Shaping a nanobody against an HTH cro/C1-type domain-containing protein

The target is an HTH cro/C1-type domain-containing protein: MEMYNPPHPGEVIKGLWLKPANISITEAAKALAVSRKTLSKIINGNGSVTPEMAVRLSIALGGSAESWIGHQVTYDLWQIKQYKHELGVNVLKVA

The starting nanobody, numbered sequentially along its chain: QVQLVESGGGLVQVGGSLRLSCVVSGSIGSAFDWGWYRQAPGKRREMVADIDFFGRIKYAGSVKGRFTISRDNAKKTSYLQMNNVKPEDTGVYYCRLEDADTYWGQGTQVTVSS

Predicted starting complex, target first:
């Protein structure tokens, strides 16, 4: 998987569904059967798409649950890799 | 109610190129994943290329560097560009579309002549 600077899944939810359809976070959270707080965290980039949320998103909005989870992982890895040399990790010498 | 129509299959010489298309029609949402699979006689259907609605792409090792998957969301179409084809690329090519459900096309024959 190689994607340059992927958007957070929350930006995709907002850009593909909420804004075009003029749907509020409250209304979307009701459709997803989650709290507004839970969805708002994801929309604002402060929460992650868990496997359960991925299934909810797939049913409510579309795409596959695997794609939602895969994109979350792709986003997280890209973010961490931007500062990987600052993590202070050394090669583990074995045998 | 959702229908997938493949096109662009046919006979192609070794080393040549071919472009397959798949158009979805019917009542479907705005987000879905595209896949291309193939099946050679006597073999299992195998994944060739996949592009999800986030734009993440995967290829089978046997086609990486030679095939390119793409999509045009406005036309509800996926493309498979097949370059530098080999005899082992011969088979029936199926497009796959997925959201919460999975849909398959009828398949289009690709035959690579030596």
């Amino acid at each position: 998987m190689e994607m340059y600077n992927p958007p957070h899944p929350g930006e995709v939810i907002k850009g593909l569904w909420l804004k075009p359809a003029n749907i509020s976070i409250t209304e979307a959270a009701k459709a997803l059967a989650v709290s507004r707080k839970t969805l708002s965290k994801i929309i604002n980039g402060n929460g992650s798409v868990t496997p359960e949320m991925a299934v909810r998103l797939s049913i409510a909005l579309g795409g596959s649950a695997e794609s939602w989870i895969g994109h979350q992982v792709t986003y997280d890895l890209w973010q961490i890799k931007q500062y990987k040399h600052e993590l202070g990790v050394n090669v583990l010498k074995v045998a | 109610q959702v229908q997938l129509v493949e096109s662009g299959g046919g006979l192609v010489q070794v080393g040549g190129s071919l472009r397959l298309s798949c158009v979805v029609s019917g009542s479907i949402g705005s987000a879905f994943d595209w896949g291309w699979y193939r099946q050679a006689p006597g073999k299992r259907r195998e994944m060739v290329a996949d592009i999800d609605f986030f734009g993440r792409i995967k290829y089978a090792g046997s086609v990486k560097g030679r095939f390119t998957i793409s999509r045009d969301n406005a036309k509800k179409t996926s493309y498979l560009q097949m370059n530098n084809v080999k005899p082992e690329d011969t088979g029936v090519y199926y497009c796959r579309l997925e959201d919460a459900d999975t849909y398959w096309g009828q398949g289009t024959q690709v035959t690579v002549s030596s």

All structures and binding effects here are computed estimates, and only experiments could confirm them.

Can you tell me whether Ser30→Met improves this binder's affinity for the target? No, predicted affinity drops. Ser30, in the binder's CDR1 loop, only grazes the target's Leu16 and Trp17. Methionine offers a longer, greasier side chain, but the mutant cannot be placed reliably on the target, so there are no new contacts to explain the drop. We keep the starting sequence as the working design.

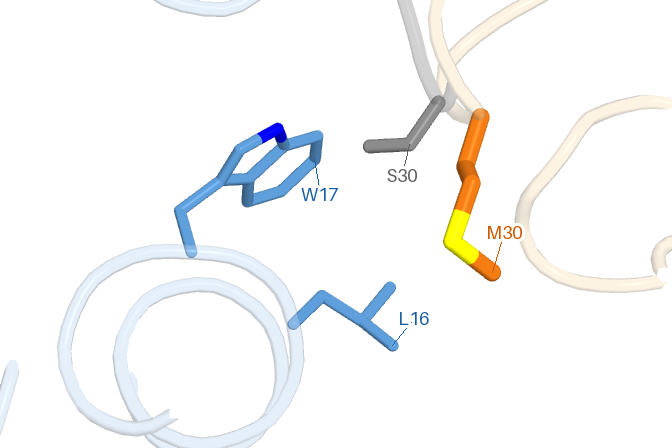
Ser30→Met near the target's Leu16 and Trp17, with the old side chain gray, the new one orange and target residues blue. Dashes in these pictures mark polar contacts in a single prediction; the description keeps to bonds found in a majority of the models.

What is your best estimate: does Ala31→Leu + Asp99→Thr strengthen, weaken or preserve binding? It strengthens it, by this prediction. In CDR1, Ala31 rests against the target's Trp17 and shares a backbone hydrogen bond with Gly63. Leucine keeps that bond, adds one to the target's Leu61, and nestles among Leu16, Leu61, Gly62 and Trp68. In CDR3, Thr99 only brushes the target glycines, Gly62 and Gly63, that aspartate leaned on. Filling a hydrophobic pocket is a plausible source of the gain, though the swaps come together. Both enter the working design.

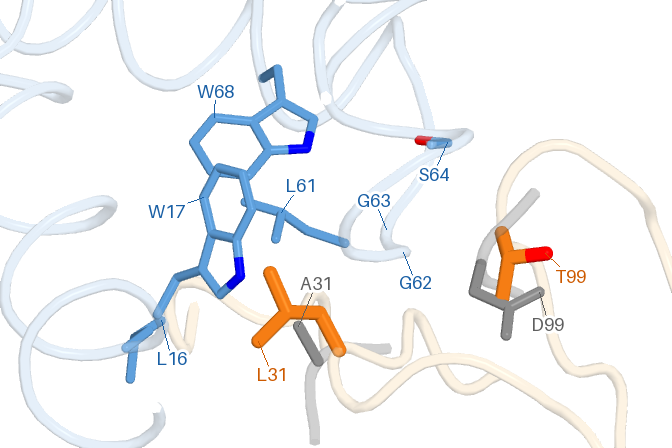
Ala31→Leu + Asp99→Thr with the target's Leu16, Trp17, Leu61, Gly62, Gly63 and Trp68.

If we built Arg56→Trp, would it beat the working design? Probably not; they are predicted to be about even. Arg56, in CDR2, hydrogen-bonds to the target's Thr74 and to the backbone of Ser67 and Gly70. Tryptophan gives up those bonds and lays its rings against the target's Met3, His71 and Thr74. The new packing seems roughly to repay the lost polar contacts, and arginine stays.

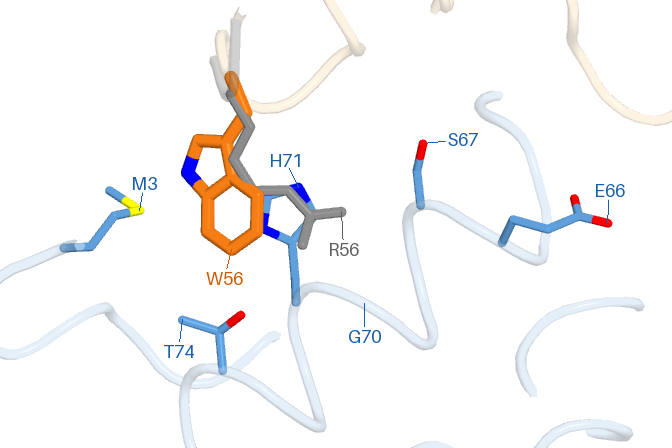
Arg56→Trp with the target's Met3, Ser67, Gly70, His71 and Thr74.

Could Ala100→Phe give the binder a tighter hold? No, the predicted hold is looser. Ala100, in CDR3, sits against Ser58 and Ile59 on a target helix, whereas phenylalanine keeps only Ile59. With the loops as they stand, the larger ring may have trouble settling in. We leave the swap out.

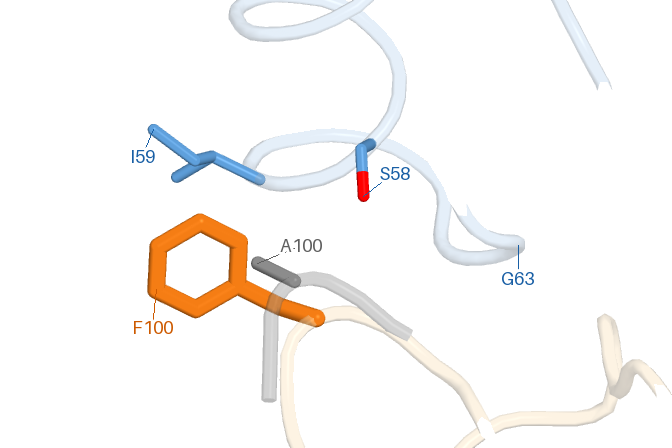
Ala100→Phe with the target's Ser58, Ile59 and Gly63.

Does Gly29→Arg + Ser30→Met + Arg56→Trp + Ala100→Phe make a better or a worse binder? A better one, as modelled. In CDR1, Gly29 and Ser30 scarcely reach the target's Leu61. Now Arg29 lies along Ile59, Leu61 and Gly62 and hydrogen-bonds to the Ile59 backbone, while Met30 pairs its backbone with Leu61. Trp56 trades arginine's hydrogen bonds for contact with the target's Met1, His71 and Thr74, and Phe100 touches both Ser58 and Ile59. Elsewhere, the binder's Thr99 gains a backbone hydrogen bond to Ser58, and its Phe54 lets go of Ser67.

Notice that the swaps at 30, 56 and 100 did not help singly in earlier designs. Arg29 may be responsible, or the swaps may support one another; this mutant cannot separate the two explanations. All four are carried forward.

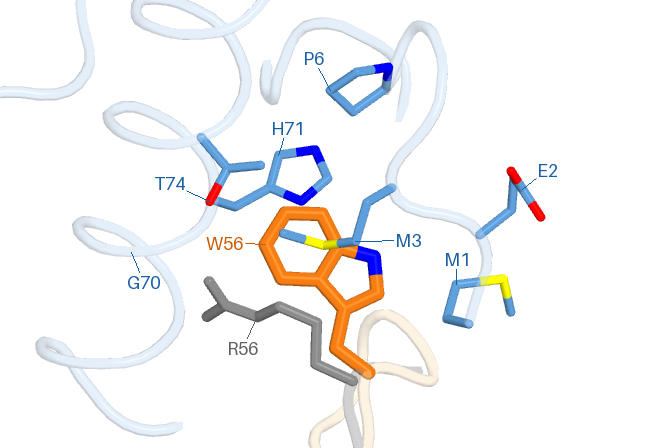
Arg56→Trp, one of this mutant's swaps, with the target's Met1, Met3, His71 and Thr74.

Would you say Phe53→Leu improves affinity? No, computed affinity drops sharply. Phe53, in CDR2, covers the target's Gly63, Ser67 and Trp68, and with leucine no trustworthy complex emerges. Both residues are hydrophobic, so the broad, flat ring is probably what this surface needs. Phenylalanine stays.

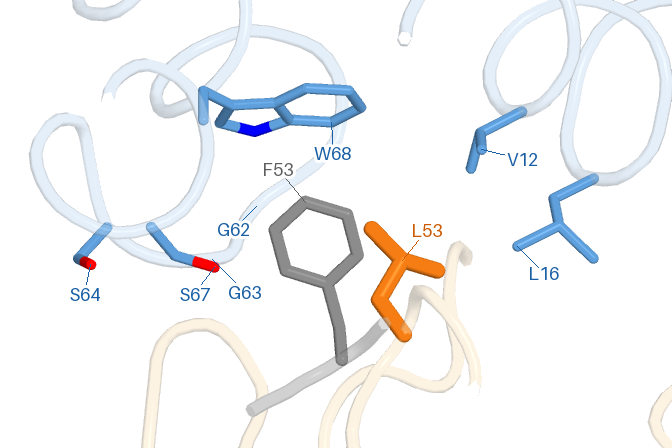
Phe53→Leu with the target's Gly63, Ser67 and Trp68.

Do you expect Leu31→Tyr to strengthen, weaken or preserve binding? It weakens it greatly, by this estimate. Tyrosine retains leucine's backbone bonds and most of its neighbours, and even adds a hydrogen bond to the backbone of the target's Leu16. But it loses the target's Trp68. A long, rigid ring with a polar tip seems a poor match for this pocket, extra bond or not, so we keep leucine.

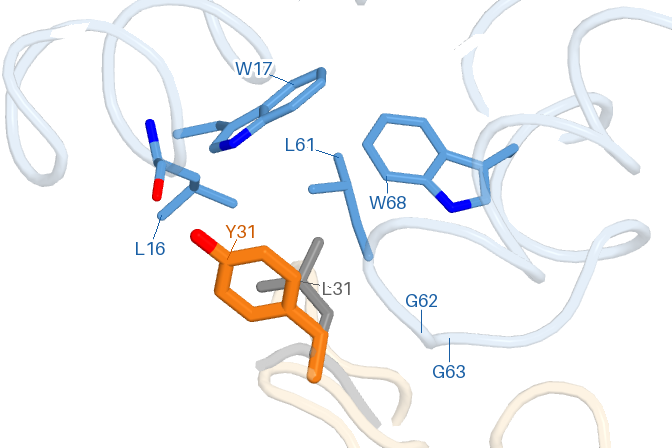
Leu31→Tyr with the target's Leu16, Leu61, Gly62, Gly63 and Trp68.

Suppose we made Thr99→Lys: would it outdo the working design? Probably not; it is predicted to fall far short. The binder's Thr99 makes a backbone hydrogen bond with the target's Ser58. Lysine could in principle do the same, yet the mutant finds no dependable binding position. Its length or positive charge may be unwelcome here, and we discard it.

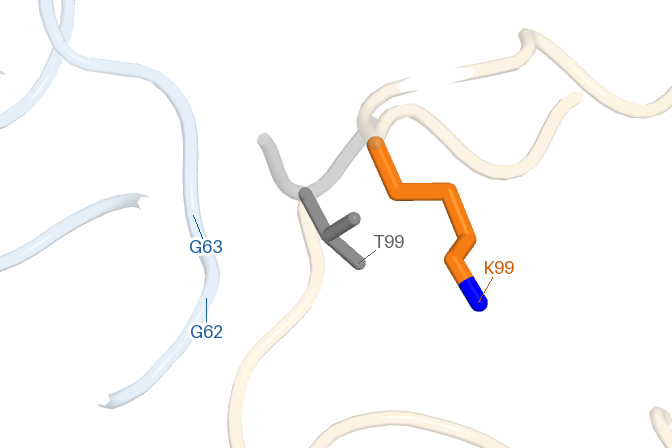
Thr99→Lys beside the target's Gly62 and Gly63.

Could Phe32→Leu + Phe54→Arg + Gly55→Leu + Phe100→Trp tighten the binder's grip? No, the modelled grip is much looser. Beforehand, Phe32 in CDR1 just skims the target's Gly63, and Gly55 in CDR2 has no lasting contact. Phe54 meets the target's Val12, Trp68 and His71, and Phe100 meets Ser58 and Ile59. Afterwards the whole placement is uncertain. Putting a charge beside that largely nonpolar Val12 patch could be costly, but we cannot blame any one swap. None is kept.

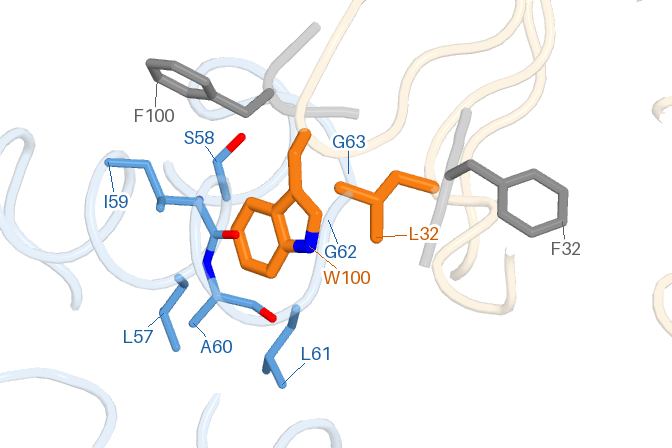
Phe100→Trp and Phe32→Leu, overlaid on the working design's pose, with the target's Ser58, Ile59, Leu61, Gly62 and Gly63.

How do you judge Arg29→Ser + Thr99→Ile: a better binder or a worse one? A worse one, by prediction. Serine hydrogen-bonds to the backbone of the target's Leu61 instead of Ile59, but is too short to reproduce arginine's contact along Ile59, Leu61 and Gly62. Ile99 preserves the backbone bond to Ser58, and the binder's Phe53 picks up the target's Val12. Losing arginine's reach is a reasonable explanation, although isoleucine may share the cost. The working design stands.

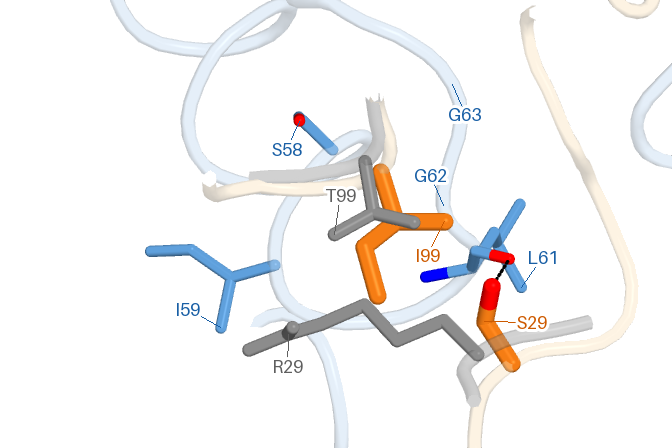
Arg29→Ser + Thr99→Ile with the target's Ser58, Ile59, Leu61, Gly62 and Gly63.

Can you say whether Leu31→Val improves affinity? No, predicted affinity falls steeply. Leucine spans the target's Leu16, Leu61, Gly62 and Trp68, while the valine mutant yields no convincing complex. Valine is shorter and branches right beside the backbone, so it probably cannot fill the same space. Together with tyrosine, this suggests a pocket that is particular about shape. Leucine remains.

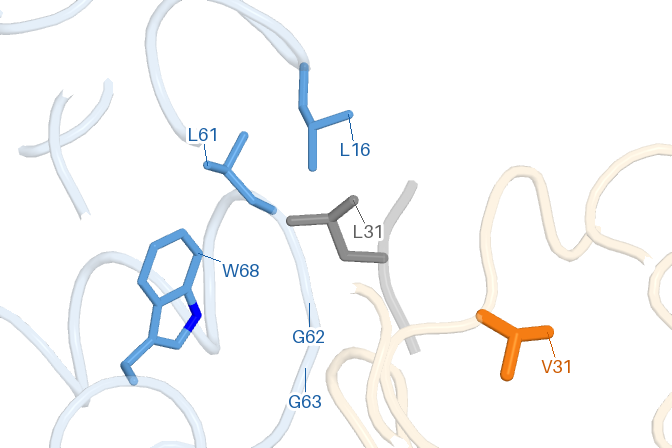
Leu31→Val, overlaid on the working design's pose, with the target's Leu16, Leu61, Gly62 and Trp68.

What would you estimate for Asp52→Thr + Gly55→Arg: stronger, weaker or unchanged binding? Weaker, by this calculation. In CDR2, Asp52 presses against the target's Ser67, which threonine hardly reaches. Arg55, like the glycine before it, finds no stable partner on the target. The pair gives up contact for no return, and replacing a flexible glycine might also strain the loop. We keep neither swap.

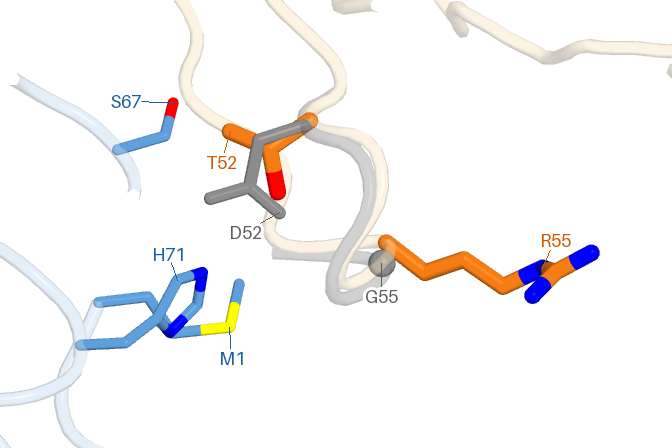
Asp52→Thr + Gly55→Arg with the target's Met1, Ser67 and His71.

Assuming Leu31→Met + Thr99→Ile were built, would it beat the working design? Probably not; the prediction puts it far behind. Met31 touches the same target residues as leucine and keeps the backbone bonds. Ile99 loses the bond to the target's Ser58, and the binder's Arg29 stops leaning on Ile59, though its Phe53 and Phe54 gain the target's Val12 and Pro9, respectively. These contacts do not fully explain so large a fall. Methionine's flexibility may contribute, but neither swap is isolated, and both are dropped.

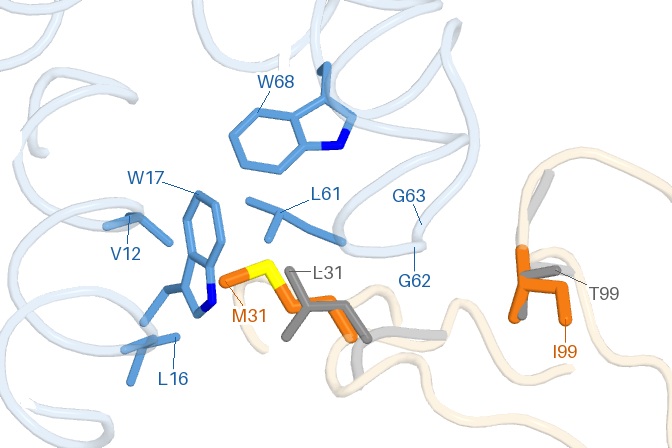
Leu31→Met + Thr99→Ile with the target's Leu16, Leu61, Gly62, Gly63 and Trp68.

Might Phe100→Arg give a tighter hold? No, the computed hold is far looser. Phenylalanine rests on the target's Ser58 and Ile59, and arginine makes only glancing contact there. The binder's Arg29 also lifts away from Ile59, Leu61 and Gly62, despite a new hydrogen bond to the Ser58 backbone. A positive charge probably suits Ile59 poorly and may disturb the other arginine. Phe100 stays.

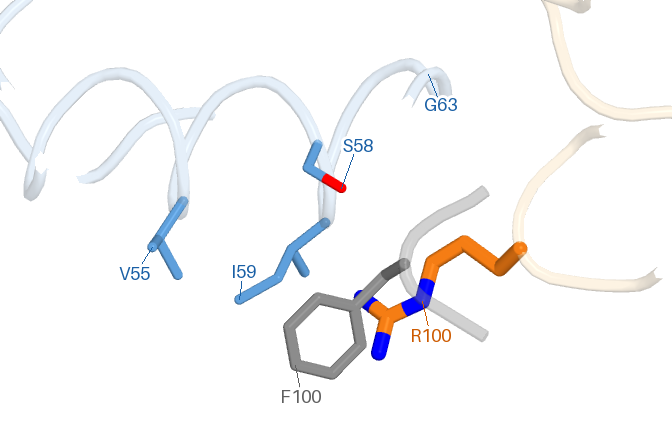
Phe100→Arg with the target's Val55, Ser58, Ile59 and Gly63.

Does Thr99→Asp turn this into a better or a worse binder? A better one, according to the prediction. Restoring the starting aspartate gives up the backbone bond to the target's Ser58 and leaves only light contact with Ser58, Gly62 and Gly63. Next door, however, the binder's Phe100 gains a backbone hydrogen bond with Gly63. Aspartate may therefore help by letting CDR3 settle differently. The result also hints that leucine drove the earlier gain from Ala31→Leu + Asp99→Thr, although the surroundings have since changed. Asp99 joins the working design.

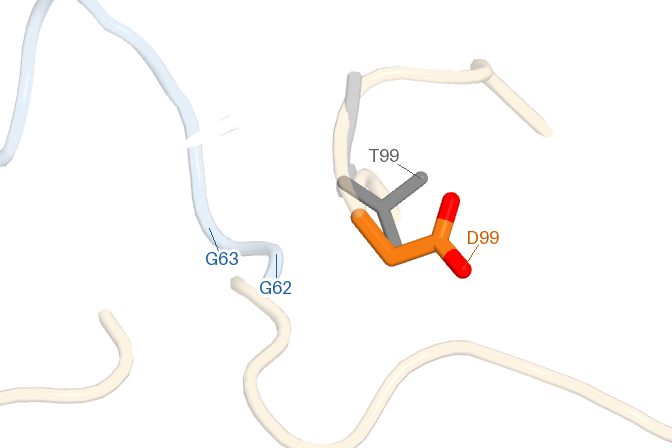
Thr99→Asp beside the target's Gly62 and Gly63.

Tell me, does Phe54→Tyr + Asp99→Lys improve affinity? No, the expected affinity drops a long way. Tyrosine adds a hydroxyl to the ring that meets the target's Val12, Trp68 and His71, and lysine reverses the charge near Gly62 and Gly63. No credible placement results. Lys99 was already damaging alone, so it is the natural suspect, and we learn little about tyrosine. Neither is adopted.

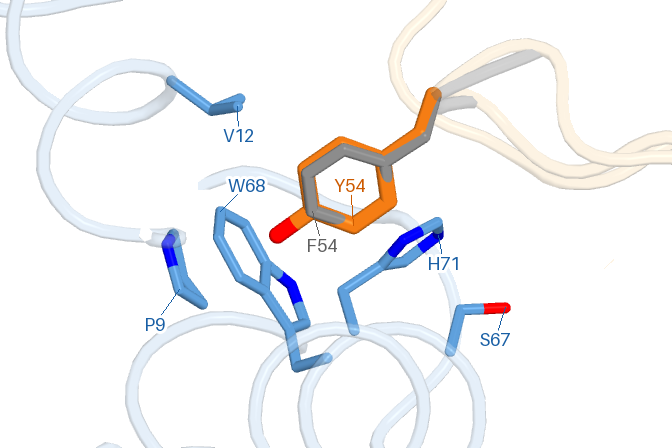
Phe54→Tyr, overlaid on the working design's pose, with the target's Pro9, Val12, Trp68 and His71.

By your estimate, does Phe100→Leu strengthen, weaken or preserve binding? It weakens it, as computed. Leucine still lies against the target's Ser58 and Ile59, but the backbone bond with Gly63 disappears. The binder's Asp99 draws closer to the target's glycines and Arg29 bonds to Ser58, while its Asp33 and Asp52 lose their contact with Gly63 and Ser67, respectively. In this design the ring seems to help position the surrounding loops, so we retain it.

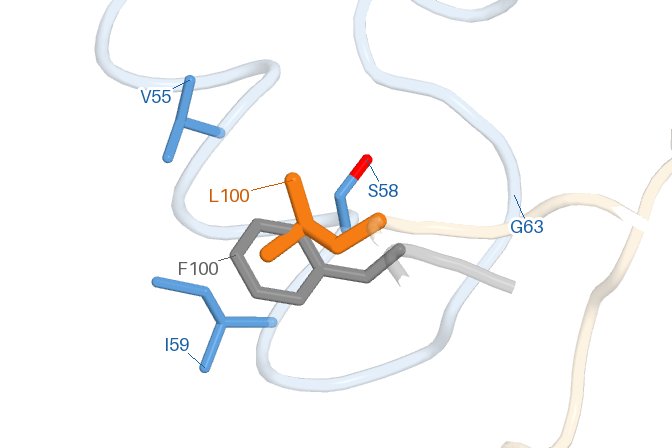
Phe100→Leu with the target's Val55, Ser58, Ile59 and Gly63.

If Phe54→Ala were built, would it outperform the working design? Most likely yes, and by a wide predicted margin. Phe54 sits against the target's Val12, Trp68 and His71, whereas alanine only brushes Val12, Leu16 and His71. But look at the rest of the binder: Met30 now reaches the target's Trp17, and Phe53 reaches Leu16. The ring may have been propping the surfaces apart, so that removing it lets other residues seat more closely. We keep Ala54.

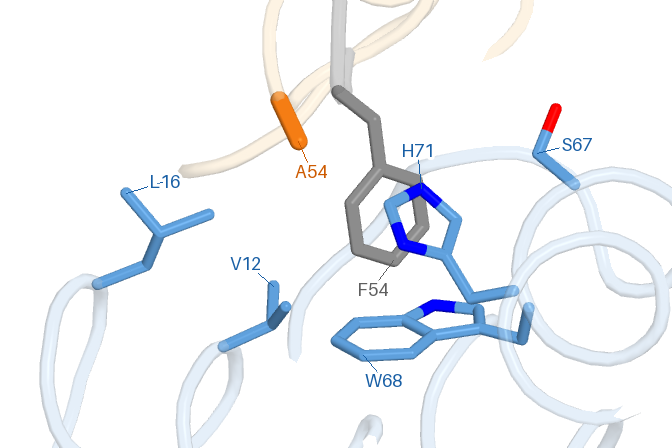
Phe54→Ala with the target's Val12, Leu16, Trp68 and His71.

That mutant is the best design overall, with a confidently modelled interface and far better predicted binding than the start. It carries Gly29→Arg + Ser30→Met + Ala31→Leu + Phe54→Ala + Arg56→Trp + Ala100→Phe.

Its sequence is: QVQLVESGGGLVQVGGSLRLSCVVSGSIRMLFDWGWYRQAPGKRREMVADIDFAGWIKYAGSVKGRFTISRDNAKKTSYLQMNNVKPEDTGVYYCRLEDFDTYWGQGTQVTVSS

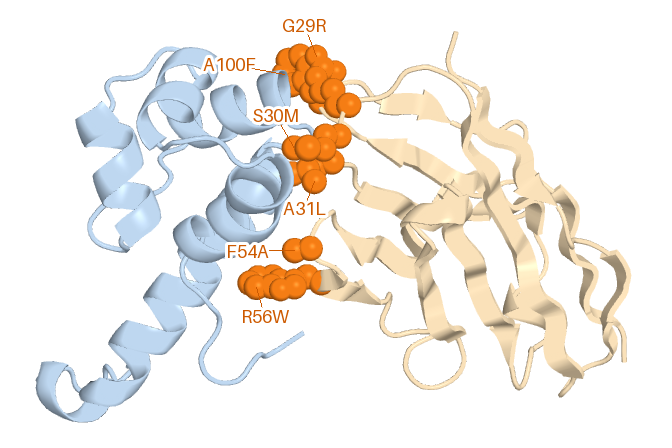
The whole final complex, with the target pale blue, the binder pale orange and side chains that differ from the start as orange spheres.

So what does this target want from a binder? The predictions favor a closely fitted hydrophobic centre: leucine at binder position 31 among the target's Leu16, Leu61 and Trp68, and phenylalanine at 53 across Leu16, Gly63, Ser67 and Trp68, with a small alanine beside it at 54. They also favor backbone hydrogen bonds from binder positions 30, 31 and 100 to the target's Leu61 and Gly63.

Around that centre, the favored design has a long arginine at 29 and phenylalanine at 100, both against the target's Ile59, and methionine at 30 against Trp17. Met30 and Phe100 pay off only in company, and tryptophan at 56 looks about as good as arginine. The binder's Asp33 hydrogen-bonds to the target's Ser64 and Ser67, its Asp52 to His71, and aspartate is preferred at 99.

The predictions argue against valine or tyrosine at 31, leucine at 53, a bulky ring at 54, and positive charge at 99 or 100. Above all, they favor side chains that let their neighbours fit, even when those side chains touch little of the target themselves.